Reading mutations in a nanobody designed against XkdN

The target is the protein XkdN, or possibly one domain of it.

Target sequence: MSMNENMSEEQILDQLFEAAERLPEENVRIQRLDLLLTLRGLTSSKVDQIRERCTIRKTVKGRTEEKVDTETFNALLISEATVKMNVRGLELSGWGDNRITGRMKLSGGEQAVRRMLLAGELDAVGDKVLELSGFGVEIEDLKN

Starting nanobody, a single antibody domain of 112 residues: EVQLVESGGGLVQAGGSLRLSCVASGITSGIQYMAWYRQPPGNERDWVATIFGDKIKYADSVKGRFTVSRDNAKNTLYLQMNSLEPEDTATYYCWDWLQRIWGQGTLVTVSS

The two are predicted to dock like this:
């Protein structure tokens, strides 16, 4: 079946799954650092995993209290979503690139994010990552 | 411990205005997805508005009448409600997506 008014169920599902795997990407520039970031959107499950990693739980007398560490969440979000960095022609794999973390004596990309970005820059990049991850997307209501 | 506390609800005549506040404690500034919801008596909780960074979205039923703002220095989310109608009568809640918490709500009653 070419042109394909009669696509098989399998072909339709294959196209759906392939489309779902193509996550949105954008480039953003941190002007102060002349730093280009390539950001990729995160799936809901990945965002949930990051949130879980940042959740502090304390059990007091049988009750569990829970708080998400917002600063760590924002930094991990950015670090996980950054798939490429470029500064004046030098290409880096991301915030966890050993040429960054090794020189700054850091254990991970999220620490580099927190060390290198101003608070407002971190907020702006994080907001872009969440937009790429589908936050605020409009869903057309076809109901009636 | 993280808590959201709404205030500013009350009784108001149709056509009137109210300003609701949602004070967040235990939360630092950062990437925030916060929203206002409302629950009319005997009904389900309905979405009212969302603030996401510097973007704000509104439910169609409140566009042009309600305005959301945020004061990060006070960790406070606001809902300015103008031209109130009796169908705006509800308990209003704020929601923080990252923390997955609701406030206790504040009752708004709009009389005709």
């Amino acid at each position: 079946m070419s042109m394909n008014e009669n696509m098989s169920e399998e072909q339709i599902l294959d196209q759906l799954f392939e489309a779902a795997e193509r996550l949105p990407e954008e480039n953003v520039r941190i002007q102060r650092l002349d730093l280009l970031l390539t950001l990729r959107g995160l799936t809901s499950s990945k965002v949930d995993q990051i949130r879980e990693r940042c959740t502090i739980r304390k059990t007091v007398k049988g009750r569990t209290e829970e708080k998400v560490d917002t600063e760590t969440f924002n930094a991990l979000l950015i670090s996980e979503a950054t798939v490429k960095m470029n500064v004046r022609g030098l290409e880096l794999s991301g915030w966890g690139d050993n040429r960054i973390t090794g020189r700054m004596k850091l254990s991970g990309g999220e620490q580099a994010v927190r060390r290198m970005l101003l608070a407002g820059e971190l907020d702006a990049v994080g907001d872009k990552v969440l937009e790429l991850s589908g936050f605020g997307v409009e869903i057309e209501d076809l109901k009636n | 411990e993280v808590q959201l506390v709404e205030s500013g609800g009350g009784l108001v005549q149709a056509g009137g205005s109210l300003r609701l506040s949602c004070v967040a404690s235990g939360i630092t500034s950062g990437i925030q997805y916060m929203a206002w919801y409302r629950q009319p008596p005997g009904n389900e909780r309905d979405w009212v508005a969302t603030i996401f960074g510097d973007k704000i979205k509104y439910a169609d039923s409140v566009k042009g009448r309600f305005t959301v703002s945020r004061d990060n220095a006070k960790n406070t989310l606001y809902l300015q409600m103008n031209s109130l109608e009796p169908e705006d009568t509800a308990t209003y809640y704020c929601w923080d997506w990252l923390q997955r918490i609701w406030g206790q709500g504040t009752l708004v009653t709009v009389s005709s």

Both chains are numbered sequentially, without an antibody numbering scheme. The site on XkdN includes helical residues such as Asp48, Arg51, Phe73, Asp123, Asp127 and Leu130, a strand from Glu65 to Val68, and a loop around Phe135. The nanobody meets it mainly through its binding loops, CDR1, CDR2 and CDR3.

All structures and effects here come from comparing computed models, and none is measured. Every mutation is in the binder, and each design is made from and compared with the best design so far.

Problem. With Gly26Arg/Arg100Tyr, is predicted binding to the target tightened or loosened?

Solution. Greatly loosened, by the look of it, with no reliable pose. Originally, Gly26 in CDR1 hydrogen-bonds through its backbone to the target's Lys67, and Arg100 in CDR3 forms a salt bridge with the target's Asp48. Tyrosine cannot pair charges, and arginine may repel Lys67, so either mutation could be responsible.

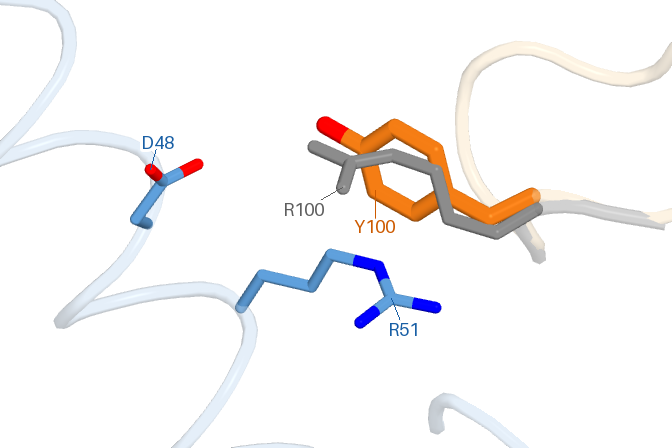
Arg100Tyr laid onto the earlier pose near Asp48 and Arg51, with the old side chain gray, the new one orange and target residues blue. In every panel, a dashed line is a polar contact in that particular model; only those that persist from model to model count as bonds in the text.

Problem. Give me a call on Leu98Gln/Arg100Thr: keep, cut, or indifferent?

Solution. Cut; predicted binding is far worse, and the binder cannot be placed with confidence. Leu98 in CDR3 rests against the target's Arg51, Val68, Thr70 and Phe73. Polar glutamine probably suits this largely nonpolar patch poorly, but threonine also removes the charge facing Asp48.

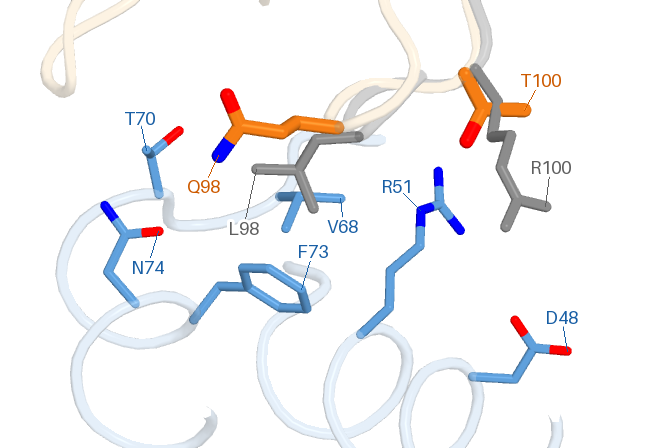
Leu98Gln/Arg100Thr laid onto the earlier pose near the target's Asp48, Arg51, Val68 and Phe73.

Problem. Is predicted binding preserved in the Thr28Asp variant?

Solution. Yes, essentially preserved. Thr28 in CDR1 only grazes the target's Thr70 and Glu71. Aspartate forms a salt bridge with the target's Lys67, and the binder's Tyr33 gains a hydrogen bond to Asn74. The cost of stripping water from these groups may cancel the benefit. The starting design stays.

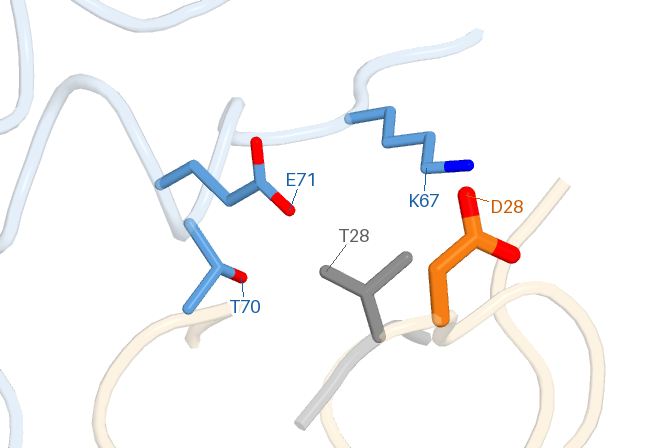
Thr28Asp beside the target's Lys67, Thr70 and Glu71.

Problem. Does Tyr33Ile/Leu98Ile tighten or loosen modelled binding?

Solution. It appears to tighten it, and both mutations carry forward. In CDR1, Tyr33 touches the target's Phe135, whereas isoleucine reaches Leu130 too. Ile98 keeps the backbone hydrogen bond to the target's Arg51 and contact with Val68 and Phe73, but no longer leans on Arg51 or Thr70. The branched side chains may fit these hydrophobic patches better, though neither can be credited alone. The binder's Lys55 meanwhile loses its salt bridge to Glu131.

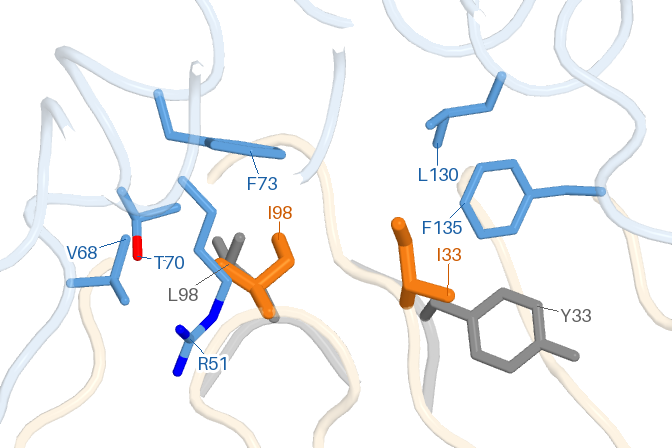
Tyr33Ile/Leu98Ile with the target's Val68, Phe73, Leu130 and Phe135.

Problem. What is the call on Gly30Arg: keep, cut, or indifferent?

Solution. Keep; predicted binding improves, making this the best design so far. Gly30 in CDR1 hardly reaches the target. Arginine lies against the target's Asp123 and forms salt bridges with both Asp123 and Asp127, one helical turn apart. Its long side chain and broad positive tip plausibly suit this acidic pair. The binder's Lys55 also recovers its salt bridge.

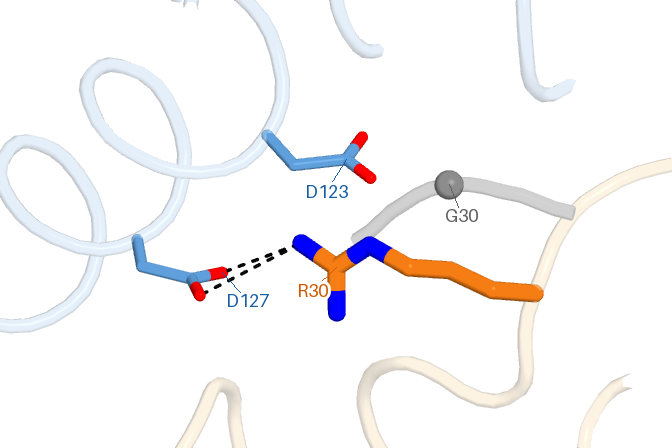
Gly30Arg with the target's Asp123 and Asp127, the old binder laid onto the new pose.

Problem. Does the Lys57Asn variant preserve predicted binding?

Solution. Preserved and improved, so Asn57 carries forward. By now Lys57 in CDR2 merely brushes the target's Gly136, Val137 and Glu138. The shorter asparagine hydrogen-bonds to the backbone of Gly136, while the binder's Phe52 shifts from Gly136 onto Asp127 and Leu130. A well-placed neutral group seems more useful here than a loosely held charge.

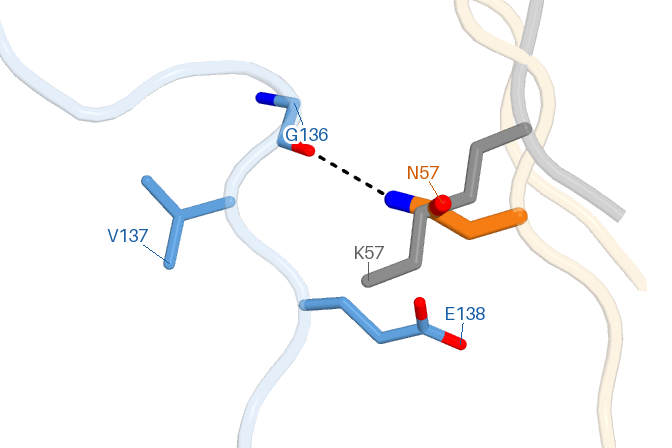
Lys57Asn beside the target's Gly136, Val137 and Glu138.

Problem. With Phe52Arg, should we expect tighter or looser binding?

Solution. Much looser, according to the model. Phe52 in CDR2 covers the target's Asp127, Leu130, Glu131 and Phe135. Arginine keeps the last three and hydrogen-bonds to the Phe135 backbone, but forms no salt bridge. The binder also loses hydrogen bonds from Gln32 to Asn74 and from Asn57 to Gly136. Despite the neighboring acids, this spot seems to favor a hydrophobic side chain.

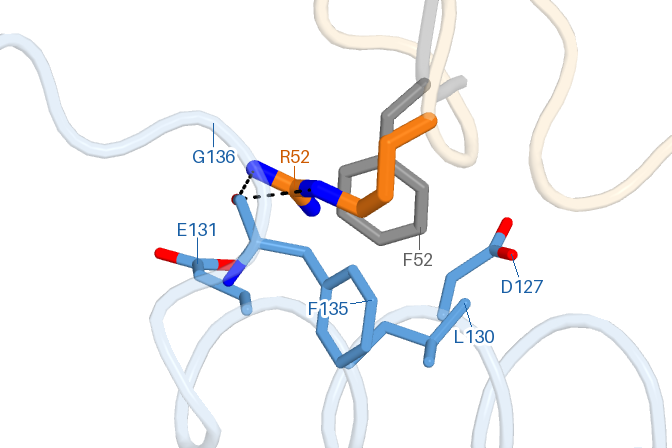
Phe52Arg among the target's Asp127, Leu130, Glu131 and Phe135.

Problem. Keep, cut, or indifferent: where does Arg100Pro fall?

Solution. Cut; predicted binding worsens. Arg100 pairs with the target's Asp48 and lies against Arg51, despite their like charges. Proline loses the salt bridge and scarcely meets Arg51, and extra contacts from the binder's Trp97 do not compensate. This single mutation suggests that the arginine matters, although proline may also constrain the loop.

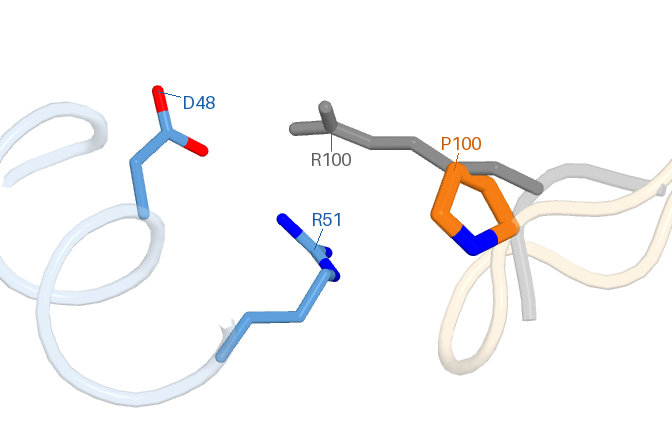
Arg100Pro beside the target's Asp48 and Arg51.

Problem. Is predicted binding preserved with Phe52Asn/Arg100Leu?

Solution. No, it is sharply reduced, and no dependable pose emerges. Asparagine removes the ring that covers the target's Leu130 and Phe135, and leucine cannot form a salt bridge with Asp48. Both losses are plausible causes, and this design cannot separate them.

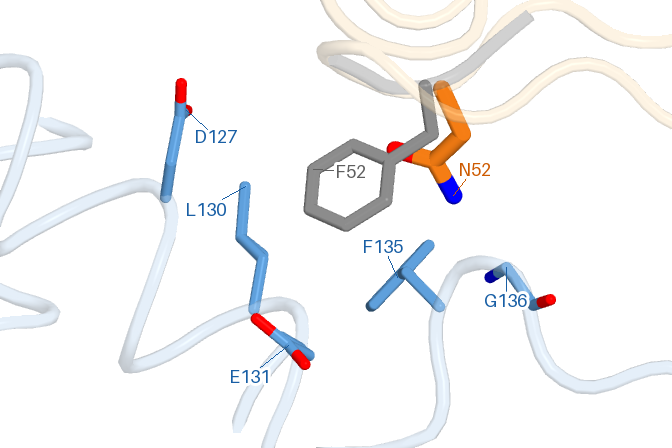
Phe52Asn laid onto the earlier pose near the target's Asp127, Leu130, Glu131 and Phe135.

Problem. With Phe52His/Asn57Asp, is modelled binding tightened or loosened?

Solution. Greatly loosened, it seems. The more polar histidine touches the target's Phe135 and Gly136 but gives up Asp127, Leu130 and Glu131. Asp57 loses the hydrogen bond to Gly136, probably because, unlike asparagine, its side chain cannot donate one. It also brings negative charge toward an acidic loop.

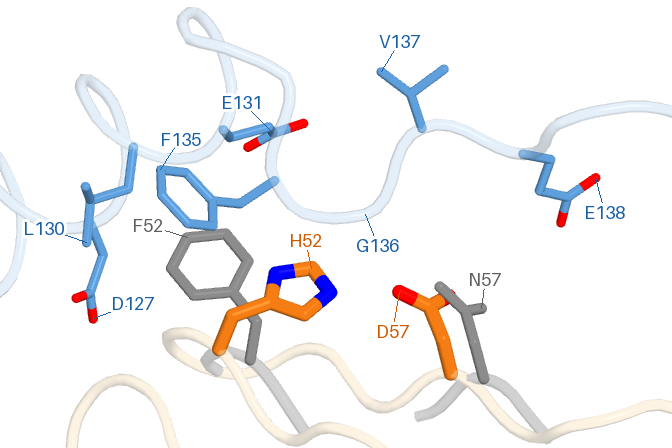
Phe52His/Asn57Asp with the target's Leu130, Phe135, Gly136 and Glu138.

Problem. Give me a call on Phe52Leu: keep, cut, or indifferent?

Solution. Indifferent; predicted binding is about flat, and Phe52 stays. Leucine loses contact with the target's Asp127 but still covers Leu130, Glu131 and Phe135. Set beside the arginine result, this suggests that position 52 needs hydrophobic bulk, which need not be aromatic.

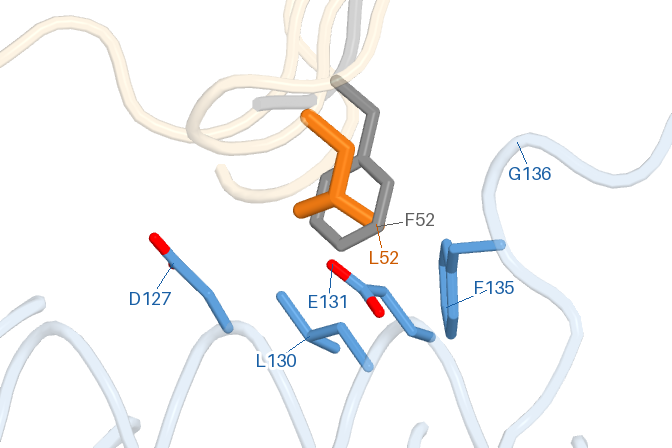
Phe52Leu with the target's Asp127, Leu130, Glu131 and Phe135.

Problem. Does predicted binding hold up in the Lys55Thr variant?

Solution. Yes, it is essentially unchanged. Threonine at this CDR2 position keeps contact with the target's Gly136 but loses the salt bridge to Glu131. That bridge has already come and gone between designs and appears to add little. With no gain, Lys55 remains.

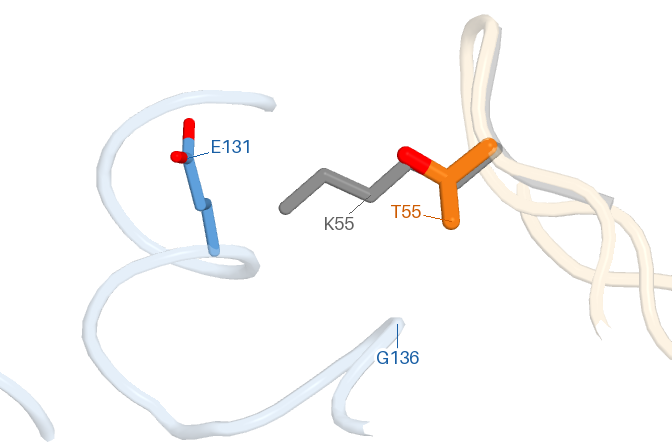
Lys55Thr beside the target's Glu131 and Gly136.

Problem. Is Gln99Asn expected to tighten or loosen binding?

Solution. Loosen it, by the look of it. Both amides at this CDR3 position touch the target's Val68 and hydrogen-bond to its backbone, so the contacts do not explain the decline. Asparagine is one carbon shorter and might reach less comfortably.

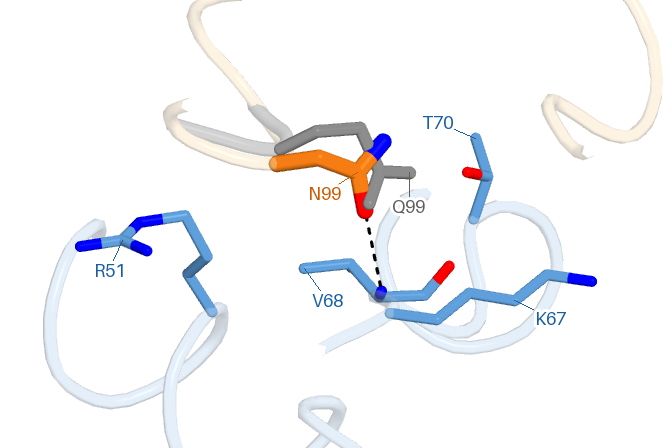
Gln99Asn near the target's Lys67, Val68 and Thr70.

Problem. What call does Gly26Asp/Gln99Glu get: keep, cut, or indifferent?

Solution. Cut; predicted binding falls steeply. Asp26 trades the backbone hydrogen bond to the target's Lys67 for a salt bridge, while Glu99 retains the Val68 contacts. The binder's Val2 leaves Lys67 and its Ser29 loses a hydrogen bond to Thr70, though Thr28 gains one to Lys67. Replacing glycine may distort CDR1, or a charge may be costly against Val68.

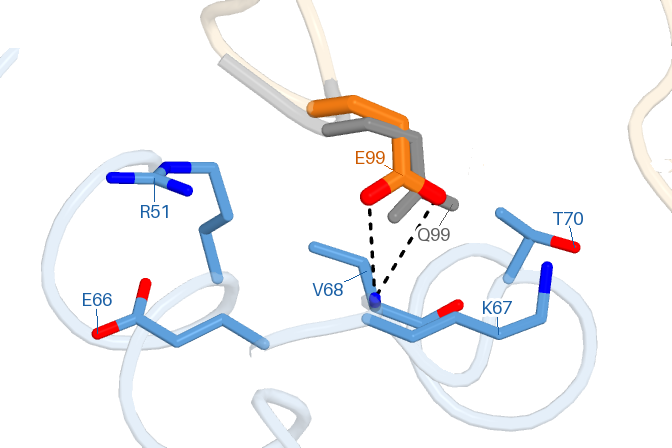
Gln99Glu near the target's Glu66, Lys67 and Val68.

Problem. Is predicted binding preserved in the Arg30Lys/Gln32Arg variant?

Solution. No, it is reduced. Lys30 keeps the salt bridge to the target's Asp127 but loses all of arginine's contacts with Asp123, including a hydrogen bond to its backbone. Gln32 in CDR1 hydrogen-bonds to the target's Asn74 and Asp127; Arg32 keeps the first bond and turns the second into a salt bridge. Both charges now converge on one aspartate, which may be poorer than spanning two.

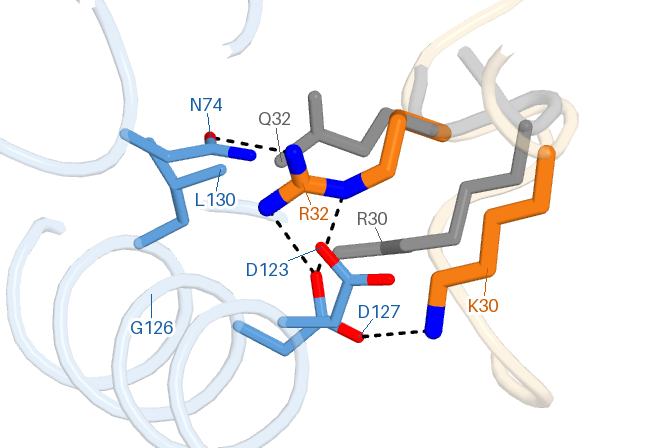
Arg30Lys/Gln32Arg with the target's Asn74, Asp123 and Asp127.

Problem. With Trp97Glu/Ile98Leu, is modelled binding tightened or loosened?

Solution. Loosened a great deal, apparently. Trp97 in CDR3 spans the target's Val47 and Phe135, whereas glutamate touches only Phe135. Leu98 keeps isoleucine's contacts and adds Thr70. Putting a charge in place of a large ring against nonpolar residues is the likelier cause, though it is not tested alone.

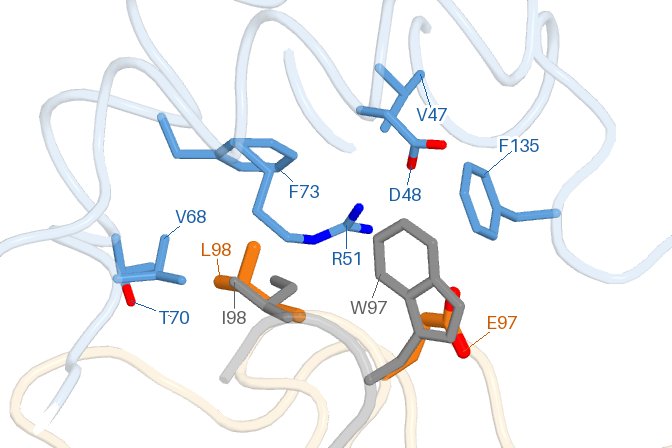
Trp97Glu/Ile98Leu with the target's Val47, Val68, Phe73 and Phe135.

Problem. Give me a call on Arg30Met/Ile98Leu: keep, cut, or indifferent?

Solution. Cut; predicted binding worsens. Methionine still lies against the target's Asp123 but loses both salt bridges and the hydrogen bond. Leu98 adds contacts with the target's Arg51 and Thr70 without rescuing the design. The lost charge is a reasonable suspect, but leucine may contribute.

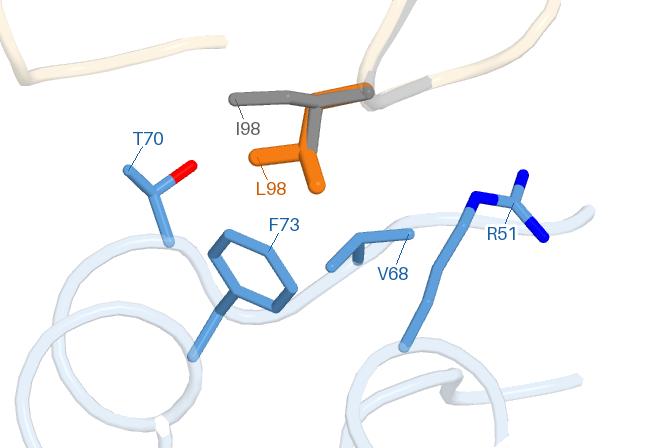
Ile98Leu with the target's Arg51, Val68, Thr70 and Phe73.

The best design overall carries Gly30Arg/Tyr33Ile/Lys57Asn/Leu98Ile. It has a confidently modelled interface and is predicted to bind far better than the starting nanobody.

Final sequence: EVQLVESGGGLVQAGGSLRLSCVASGITSRIQIMAWYRQPPGNERDWVATIFGDKINYADSVKGRFTVSRDNAKNTLYLQMNSLEPEDTATYYCWDWIQRIWGQGTLVTVSS

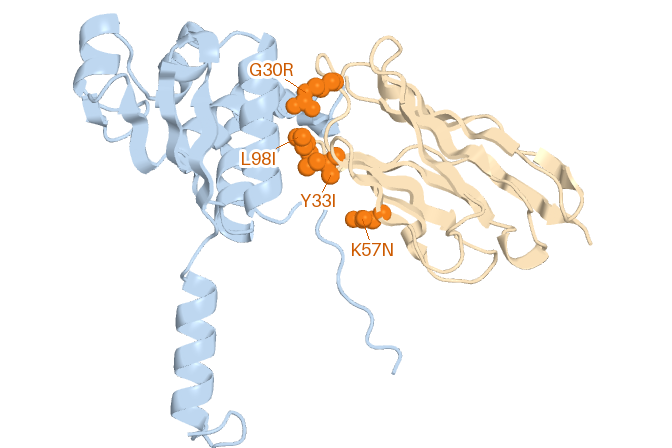
The final complex, with the target pale blue, the binder pale orange and side chains that differ from the start as orange spheres.

The predictions favor a binder that covers the target's hydrophobic patches with nonpolar side chains. Binder Ile33 and phenylalanine or leucine at 52 cover Leu130 and Phe135, Trp97 spans Val47 and Phe135, and Ile98 meets Val68 and Phe73. The support for the two isoleucines comes from changing them together.

Around this core, the models prefer binder Arg30 across the target's Asp123 and Asp127, and Arg100 opposite Asp48. Neutral amides suit the exposed target backbone, with Asn57 at Gly136 and Gln99 at Val68. Binder positions 28 and 55 seem more forgiving, since gaining or losing a salt bridge there changes little.

The predictions argue against arginine at 52, proline at 100 and shortening Gln99. More tentatively, because the evidence comes from paired mutations, they discourage polar residues at 52, 97 or 98, acids at 57 or 99, and replacing Gly26, Arg30 or Gln32.